The site on this plasmid stabilization protein from Pasteurellaceae posed a problem of mixed chemistry. Aliphatic and aromatic side chains lay across its helices and a neighboring strand, interspersed with acidic groups and an arginine, so a binder had to cover a greasy surface while accommodating the charges around it. All structures and outcomes here come from computational prediction, and real binding may differ.

Target sequence: MAKPWVVTDKARKNIAKILDDVVEYTSHTETGIRLYNELVEKFNLIGMLPKCGKLRADQMGTREVFARSYRIVYQEFDDHIKILTVIHSRQFYPPRVKR

Starting design, an 80-residue minibinder: MERFKEEELDYEELKKADPQYGLKFYILARFLVRYAIVSGEEIRELIRAFLDISRYSKNKSREFRRIFQRMKRLLRENPQ

Structure prediction before any mutation:
């Protein structure tokens, strides 16, 4: 049985901002909904396989996985997964011209 | 009630009702409100329906999915 996941307030705000940016860039809410679904698929996978993520050296007990270029940082507890942060990967391209 | 502002969405209440479906509802509702796809009355109705499902429904997953399908349909039919 997969562990349920919850997001922290920080992760919720991270997710909302990421989706807002994607929708603004593409002008289509469907792109934001699709990305949200991909993030949740990863959250569910983490619930099924809590040790699937790479251990983080800078914060004991946390792991990370990726959905597209987004880093999902999480912590496993006995009865649930806590999604701590969702941020764009540090893999950088030439500076973005906005939008 | 003419309009509803994004800041009026009470994420803590939605999360308390259901941590996972509350997040999905919050995300979809933010888009509906940001792009003025629904009136203030309509979004308050959706919020009430969500909370009622969490409080009273014996088929929460099915009923939540139905609300989400409605919200997604509204977004698709009113592109920005």
């Amino acid at each position: 049985m997969a562990k349920p996941w919850v997001v922290t307030d920080k992760a919720r705000k991270n997710i909302a901002k990421i989706l807002d940016d994607v929708v603004e860039y593409t002008s289509h809410t469907e792109t934001g909904i699709r990305l949200y679904n991909e993030l949740v698929e990863k959250f569910n996978l983490i619930g099924m396989l809590p040790k699937c993520g790479k251990l983080r050296a800078d914060q004991m007990g946390t792991r990370e996985v990726f959905a597209r270029s987004y880093r999902i940082v999480y912590q496993e507890f006995d009865d649930h997964i806590k999604i701590l942060t969702v941020i764009h990967s540090r893999q950088f391209y030439p500076p973005r011209v906005k939008r | 009630m003419e309009r509803f502002k994004e800041e009026e969405l009470d994420y803590e209440e939605l999360k308390k009702a259901d941590p996972q479906y509350g997040l999905k509802f919050y995300i979809l509702a933010r888009f509906l409100v940001r792009y003025a796809i629904v009136s203030g009355e309509e979004i308050r109705e959706l919020i009430r329906a969500f909370l009622d499902i969490s409080r009273y429904s014996k088929n929460k997953s099915r009923e939540f999915r139905r609300i989400f399908q409605r919200m997604k349909r509204l977004l698709r039919e009113n592109p920005q």

The binder met the site mainly with its second helix, flanked by its first and fourth. Every swap was made in the binder, and each trial was compared with the template, the best design up to that point.

Trial 1 combined P19W, L23Y and R30V. Pro19 had rested on the target's Val6, Leu23 on its Trp5, Val7 and Tyr36, and Arg30 had formed a salt bridge with its Asp20. The variant was predicted to bind far more weakly. It had no reliable placement on the target, so added bulk near the strand could not be separated from the missing charge.

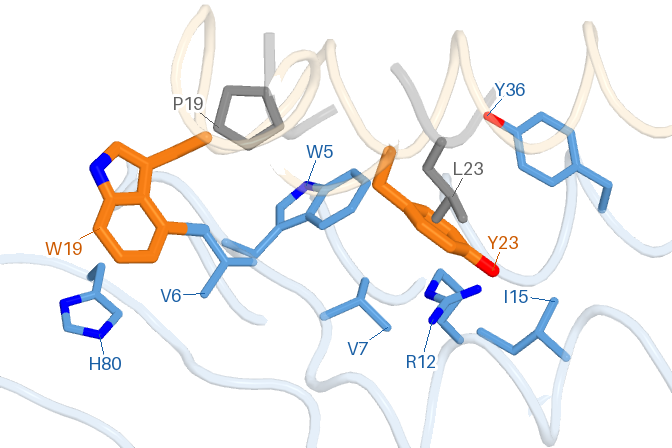
L23Y and P19W near the target's Trp5, Val6, Val7 and Tyr36, with old side chains in gray, new ones in orange and target residues in blue. These views use one predicted model apiece and draw its polar contacts as dashes; the text follows the consensus of the predictions, so the two can differ.

Trial 2 made K72W and R76Y in the fourth helix, where Lys72 lay against the target's Ile33 and Arg76 had no lasting partner. Computed binding went down sharply. Trp72 touched the target's Ile33 and Glu30, and Tyr76 grazed Glu30. Removing positive charges near that glutamate may have hurt, though the contacts alone did not explain the drop.

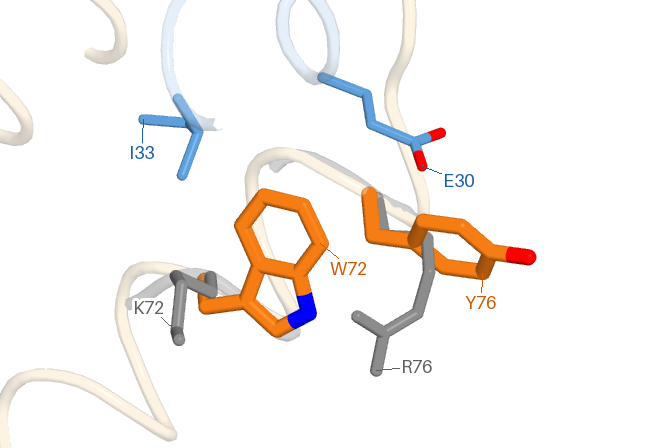
K72W and R76Y beside the target's Glu30 and Ile33.

In trial 3, R30W replaced the arginine paired with the target's Asp20, and Q80H changed a terminal residue that only brushed its Ser27. The design ranked far worse, and its position on the target became uncertain. Since Gln80 had made so little contact, the lost salt bridge was the likelier cause.

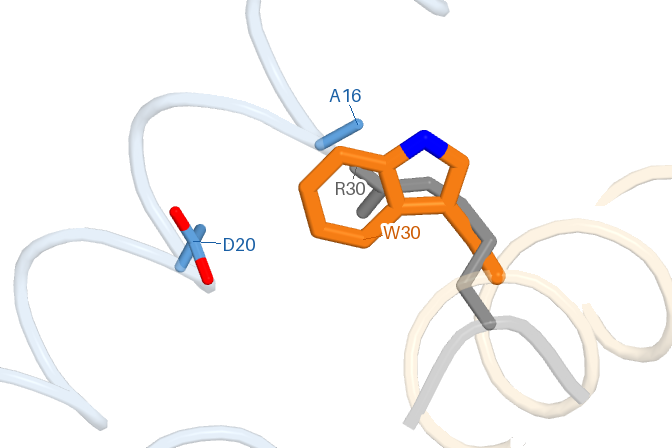
R30W with the target's Ala16 and Asp20.

Trial 4 brought together Q20F, I27A and L75V. Gln20 had touched the target's Trp5, Ile27 its Ala16, Leu19 and Tyr36, and Leu75 its Thr29. The result was a much poorer predicted binder, with no dependable docking geometry. Alanine at 27 may have left a hollow in the hydrophobic middle of the interface, although either companion swap could have contributed.

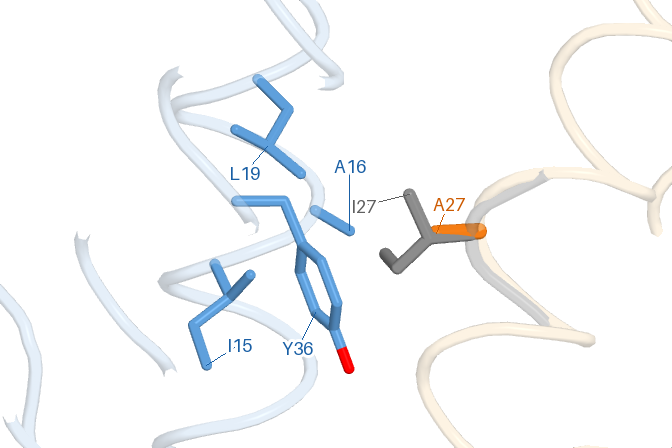
I27A laid onto the template's pose, among the target's Ala16, Leu19 and Tyr36.

Trial 5 tested R30A, R76K and Q80R. Of the original residues, only Arg30 had a firm partner, the target's Asp20. Predicted binding was far weaker, and no convincing complex emerged. Small alanine had fared like bulky tryptophan, which pointed more toward the missing arginine than toward crowding.

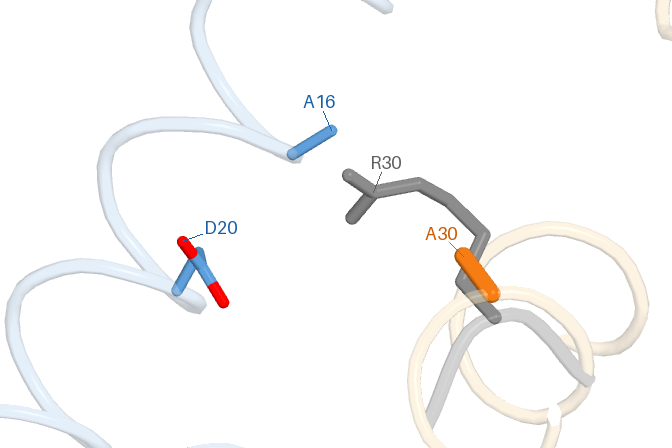
R30A with the target's Ala16 and Asp20.

Trial 6 introduced K24M, I27Y and R30Y along the second helix. Lys24 had lain on the target's Tyr36 and shared a backbone hydrogen bond with it, Ile27 had covered the adjacent hydrophobic patch, and Arg30 had paired with the target's Asp20. This variant ranked far worse and could not be placed with confidence. Tyrosine may have been too large at 27, but the salt bridge was also absent.

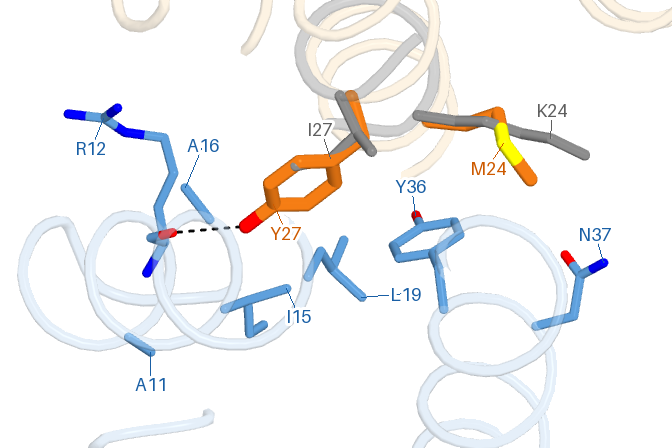
I27Y and K24M near the target's Ala16, Leu19, Tyr36 and Asn37.

Trial 7 joined Y11F, L28P and R34Y. Tyr11 had leaned on the target's Arg12, Leu28 on its Ile33, and Arg34 had made another salt bridge to its Asp20. Computed binding fell steeply, leaving the arrangement of the complex unresolved. Proline lacks the backbone NH that a helix needs, so it may have distorted the main binding helix, on top of the lost charge pair.

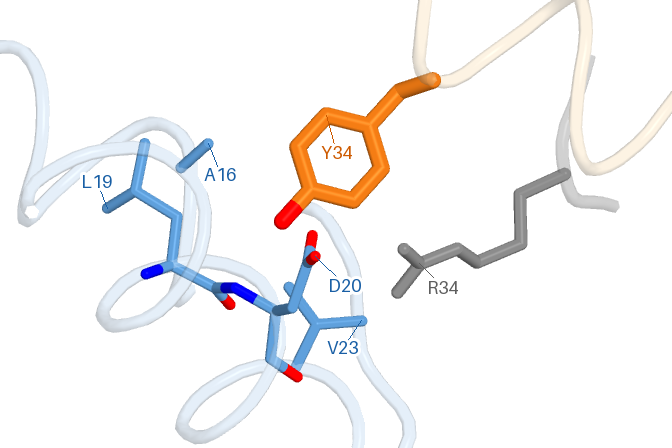
R34Y laid onto the template's pose, near the target's Leu19, Asp20 and Val23.

Trial 8 changed three tyrosines through Y11I, Y26W and Y35A. Tyr11 and Tyr26 both touched the target's Arg12, Tyr26 with a hydrogen bond, while Tyr35 covered its Val23 and Thr29. The design was a far poorer predicted binder. Without a trustworthy bound structure, the loss could not be assigned to any one swap.

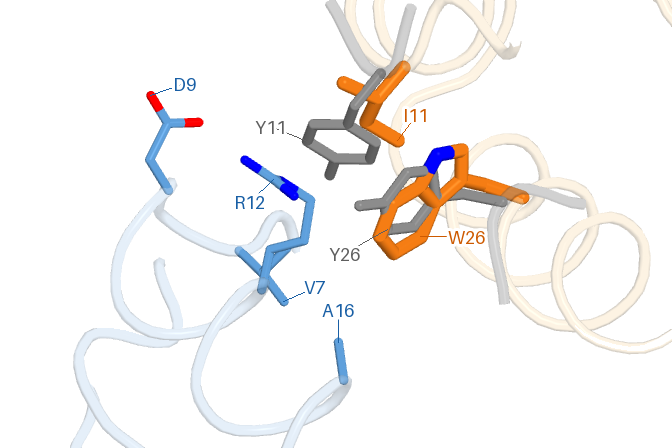
Y26W and Y11I around the target's Val7, Asp9, Arg12 and Ala16.

Trial 9 paired F31L with R76Y. Phe31 had sat on the target's Leu19, Val23 and Thr29, whereas Arg76 made no consistent contact. The pair ranked far worse and gave no settled binding mode. Leucine may have been too small to span the patch, but R76Y had also featured in the decline of trial 2.

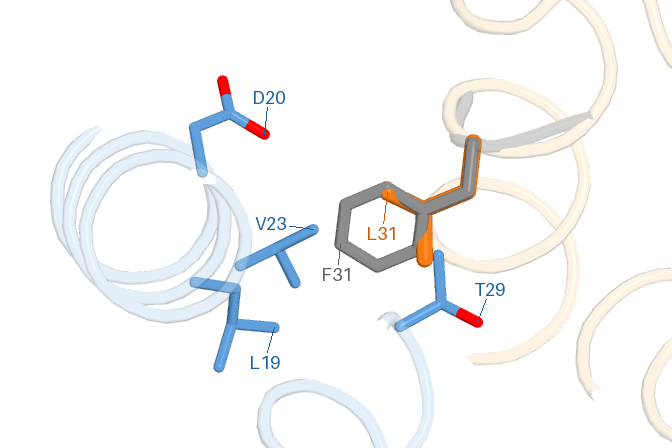
F31L laid onto the template's pose, by the target's Leu19, Val23 and Thr29.

Trial 10 made Y26W alone, replacing the tyrosine that lay against the target's Arg12 and hydrogen-bonded to it. The variant was predicted to bind far more tightly and became the template. Trp26 gave up the hydrogen bond but touched both Arg12 and Ala16 of the target, while the binder's Arg34 lost its packing against Asp20. The broader indole probably covered this surface better. In hindsight, the trouble in trial 8 likely came from the accompanying swaps.

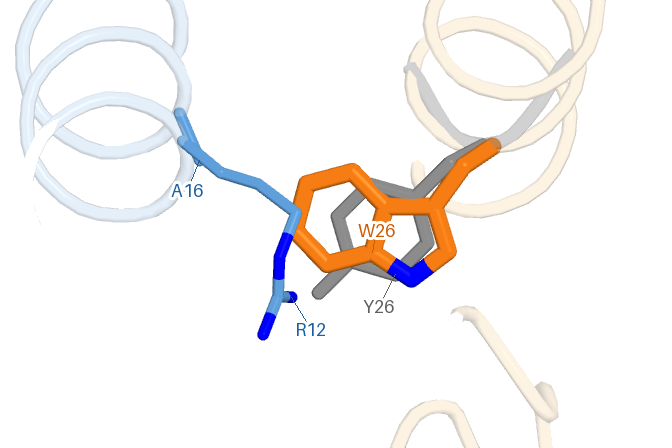
Y26W against the target's Arg12 and Ala16.

Trial 11 combined K24T, S61E and K72R. In the template, Lys24 touched the target's Tyr36, Lys72 touched its Ile33, and Ser61 had no regular partner. Computed binding went up, and all three swaps were carried forward. Thr24 stayed against Tyr36 and hydrogen-bonded to it through both backbone and side chain. Arg72 remained on Ile33, joined by the binder's Leu75, and Glu61 made no steady contact. The new hydrogen bonding was a plausible source of the gain, but no swap was tested alone.

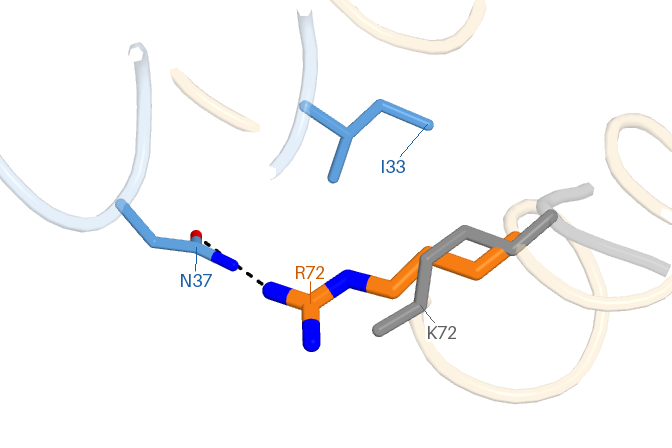
K72R near the target's Ile33 and Asn37.

Trial 12 made Y11W and Y21A. Tyr11 had rested on the target's Arg12, and Tyr21 had no persistent contact. This was a better predicted binder, and it became the template with both swaps. Trp11 kept Arg12, reached the target's Val7 and hydrogen-bonded to its Asp9, as an indole's broad face and NH allow. Elsewhere, the binder's Phe31 extended to Gly32 and Ile33, Arg34 settled back against Asp20, and Leu75 drew away from Ile33. Ala21 had no target partner, though an indirect contribution remained possible.

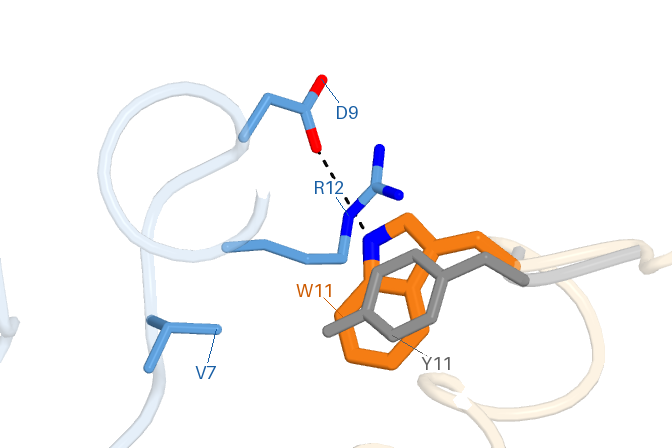
Y11W with the target's Val7, Asp9 and Arg12.

Trial 13 tested W26Q, at the tryptophan covering the target's Arg12 and Ala16. Computed binding dropped by a large margin. Gln26 only skimmed Arg12, the binder's Trp11 lost the target's Val7 and Asp9, and its Phe31 lost Gly32. With tryptophan ahead of both tyrosine and glutamine, ring surface seemed to matter most here, perhaps partly by steadying Trp11.

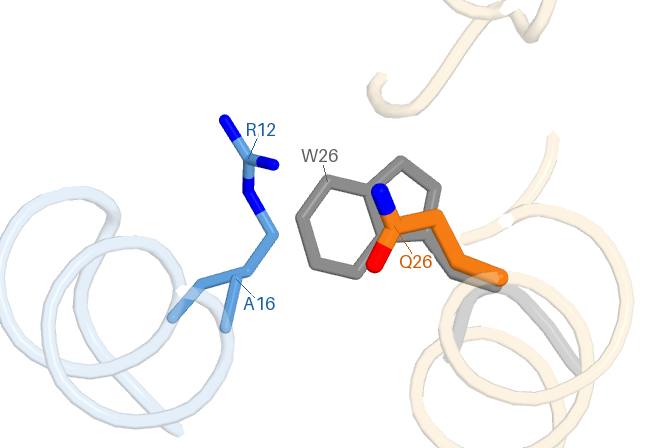
W26Q beside the target's Arg12 and Ala16.

Trial 14 applied W11I, T24Y and L28Y. Trp11 had engaged the target's Val7, Asp9 and Arg12, Thr24 its Tyr36, and Leu28 its Ile33. The design ranked far worse. Ile11 retained only Arg12, Tyr24 traded the hydrogen bonds with Tyr36 for one with the target's Asn37, and Tyr28 stayed on Ile33. The binder's Leu23 also slipped off Trp5. The larger rings may have shifted the helix while isoleucine left the edge of the site less covered.

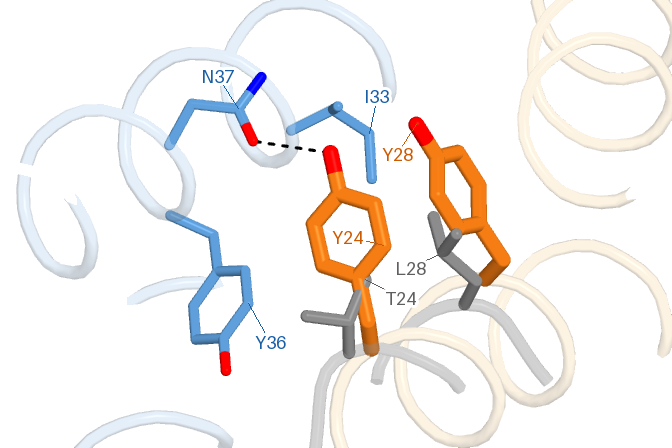
T24Y and L28Y along the target's Ile33, Tyr36 and Asn37.

Trial 15 comprised P19G, F31M and R34E. Pro19 had touched the target's Val6, Phe31 had spanned its Leu19, Val23, Thr29, Gly32 and Ile33, and Arg34 had paired with its Asp20. The variant was predicted to bind much more weakly. Gly19 made no stable contact, Met31 kept only Leu19, and Glu34 put a negative charge next to Asp20. The binder's Tyr35 also lost hydrogen bonds to the target's Asp20 and Glu24. Repulsion and thinner packing probably added together.

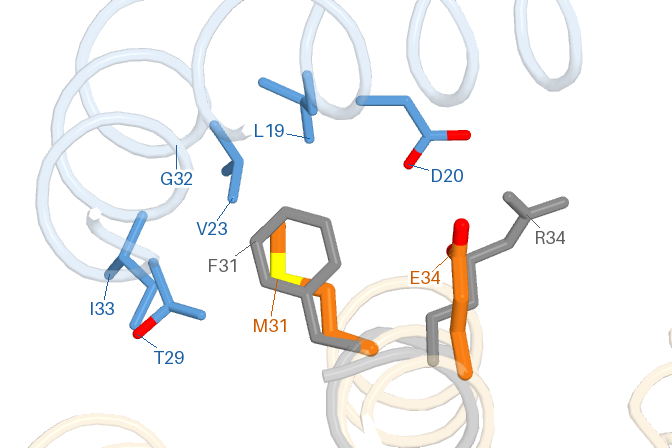
F31M and R34E near the target's Leu19, Asp20, Val23 and Thr29.

Trial 16 isolated L23Q, at a leucine nestled among the target's Trp5, Val7, Arg12 and Tyr36. It gave a far poorer predicted binder. Gln23 kept these neighbors except Arg12, and the binder's Phe31 lost Thr29 and Gly32. Burying a polar amide in such hydrophobic surroundings likely carried a cost, even with much of the local contact preserved.

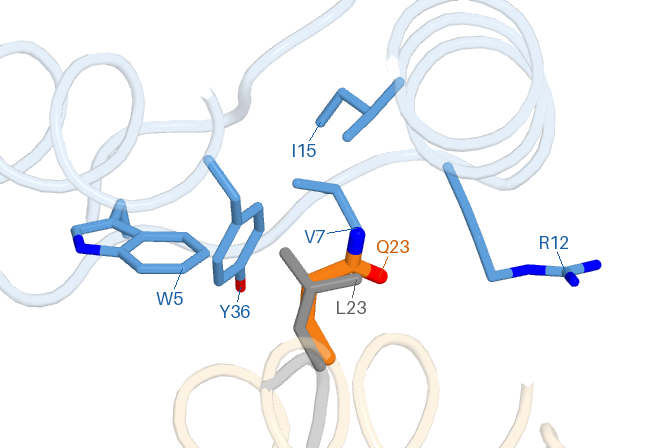
L23Q among the target's Trp5, Val7, Arg12 and Tyr36.

In trial 17, F31V replaced the ring that stretched from the target's Leu19 to its Ile33. Computed binding went down. Val31 reached only Thr29, the binder's Ile27 lost Leu19, and its Tyr35 lost the hydrogen bond to Asp20. Valine was apparently too short to bridge the two target helices, and it is also less comfortable in a helix itself.

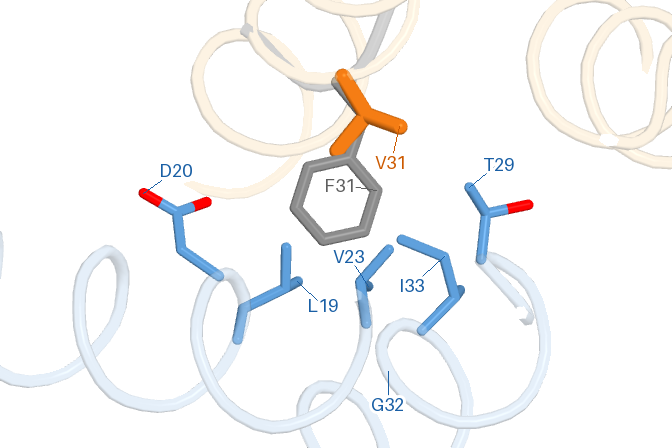
F31V facing the target's Leu19, Val23, Thr29 and Ile33.

Trial 18 paired Q20R with L23F. Gln20 had lain on the target's Trp5 and hydrogen-bonded to its backbone, while Leu23 filled the pocket between its Trp5, Val7, Arg12 and Tyr36. The design ranked worse. Arg20 preserved the glutamine's interactions and Phe23 additionally reached the target's Ile15, but the binder's Phe31 lost Thr29, Gly32 and Ile33. The larger ring at 23 may have tilted the helix, although the arginine could not be excluded as a cause.

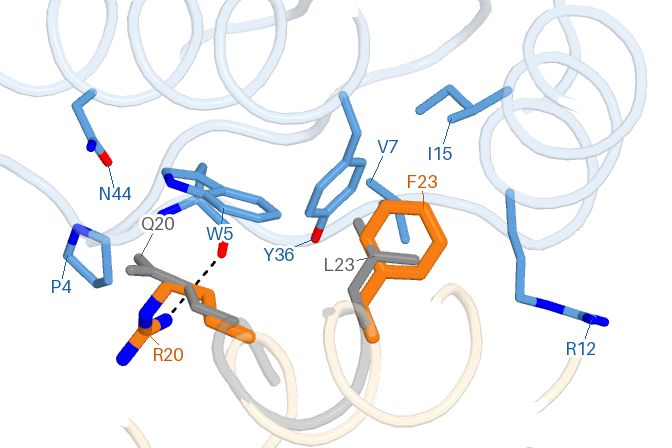
L23F and Q20R near the target's Trp5, Val7, Ile15 and Tyr36.

Trial 19 combined R30I, F31W and L75K. Arg30 had paired with the target's Asp20, Phe31 had covered the patch around its Leu19 and Val23, and Leu75 had only lightly met its Thr29 and Ile33. Predicted binding was far weaker, with no credible docked structure. The missing salt bridge fitted earlier results, and crowding by tryptophan or the new lysine may have added to it.

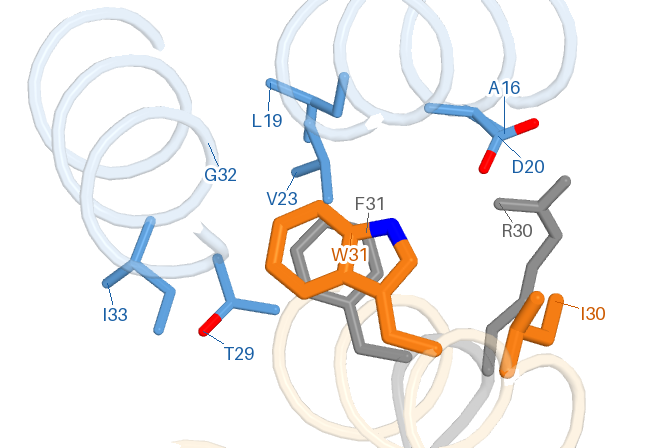
F31W and R30I near the target's Leu19, Asp20, Val23 and Ile33.

The best design overall came from trial 12 and carried Y11W, Y21A, K24T, Y26W, S61E and K72R. It ranked far better than the start, and its interface was predicted with confidence.

Final design: MERFKEEELDWEELKKADPQAGLTFWILARFLVRYAIVSGEEIRELIRAFLDISRYSKNKEREFRRIFQRMRRLLRENPQ

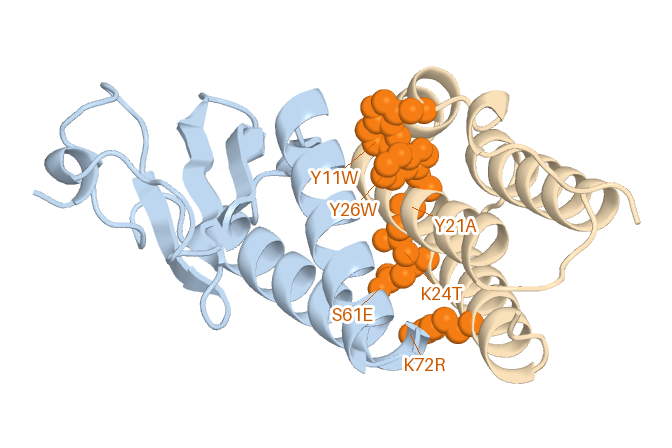
The final complex, with the target in pale blue, the binder in pale orange and the side chains that differ from the start as orange spheres.

The predictions favored a hydrophobic stripe along the binder's second helix. Leucine suited position 23, among the target's Trp5, Val7 and Tyr36, and phenylalanine suited 31, across its Leu19, Val23, Thr29 and Ile33. The binder's Ile27 and Leu28 completed the stripe, though neither was varied alone. Around the target's Arg12, broad rings were preferred: tryptophan at 26 had the clearest support, and tryptophan at 11 added a hydrogen bond to the target's Asp9.

At the margins, the predictions favored arginines at 30 and 34 opposite the target's Asp20. Every variant lacking either ranked far worse, though always with other swaps present. The best design also used small polar residues, Thr24 on the target's Tyr36 and Gln20 on its Trp5, with Tyr35 reaching its Asp20 and Glu24 and Arg72 on its Ile33. The computed results argued against polar side chains at 23 or 26 and a small one at 31. Less directly, they discouraged extra bulk at 23, an acid facing the target's Asp20 and proline within the binding helix.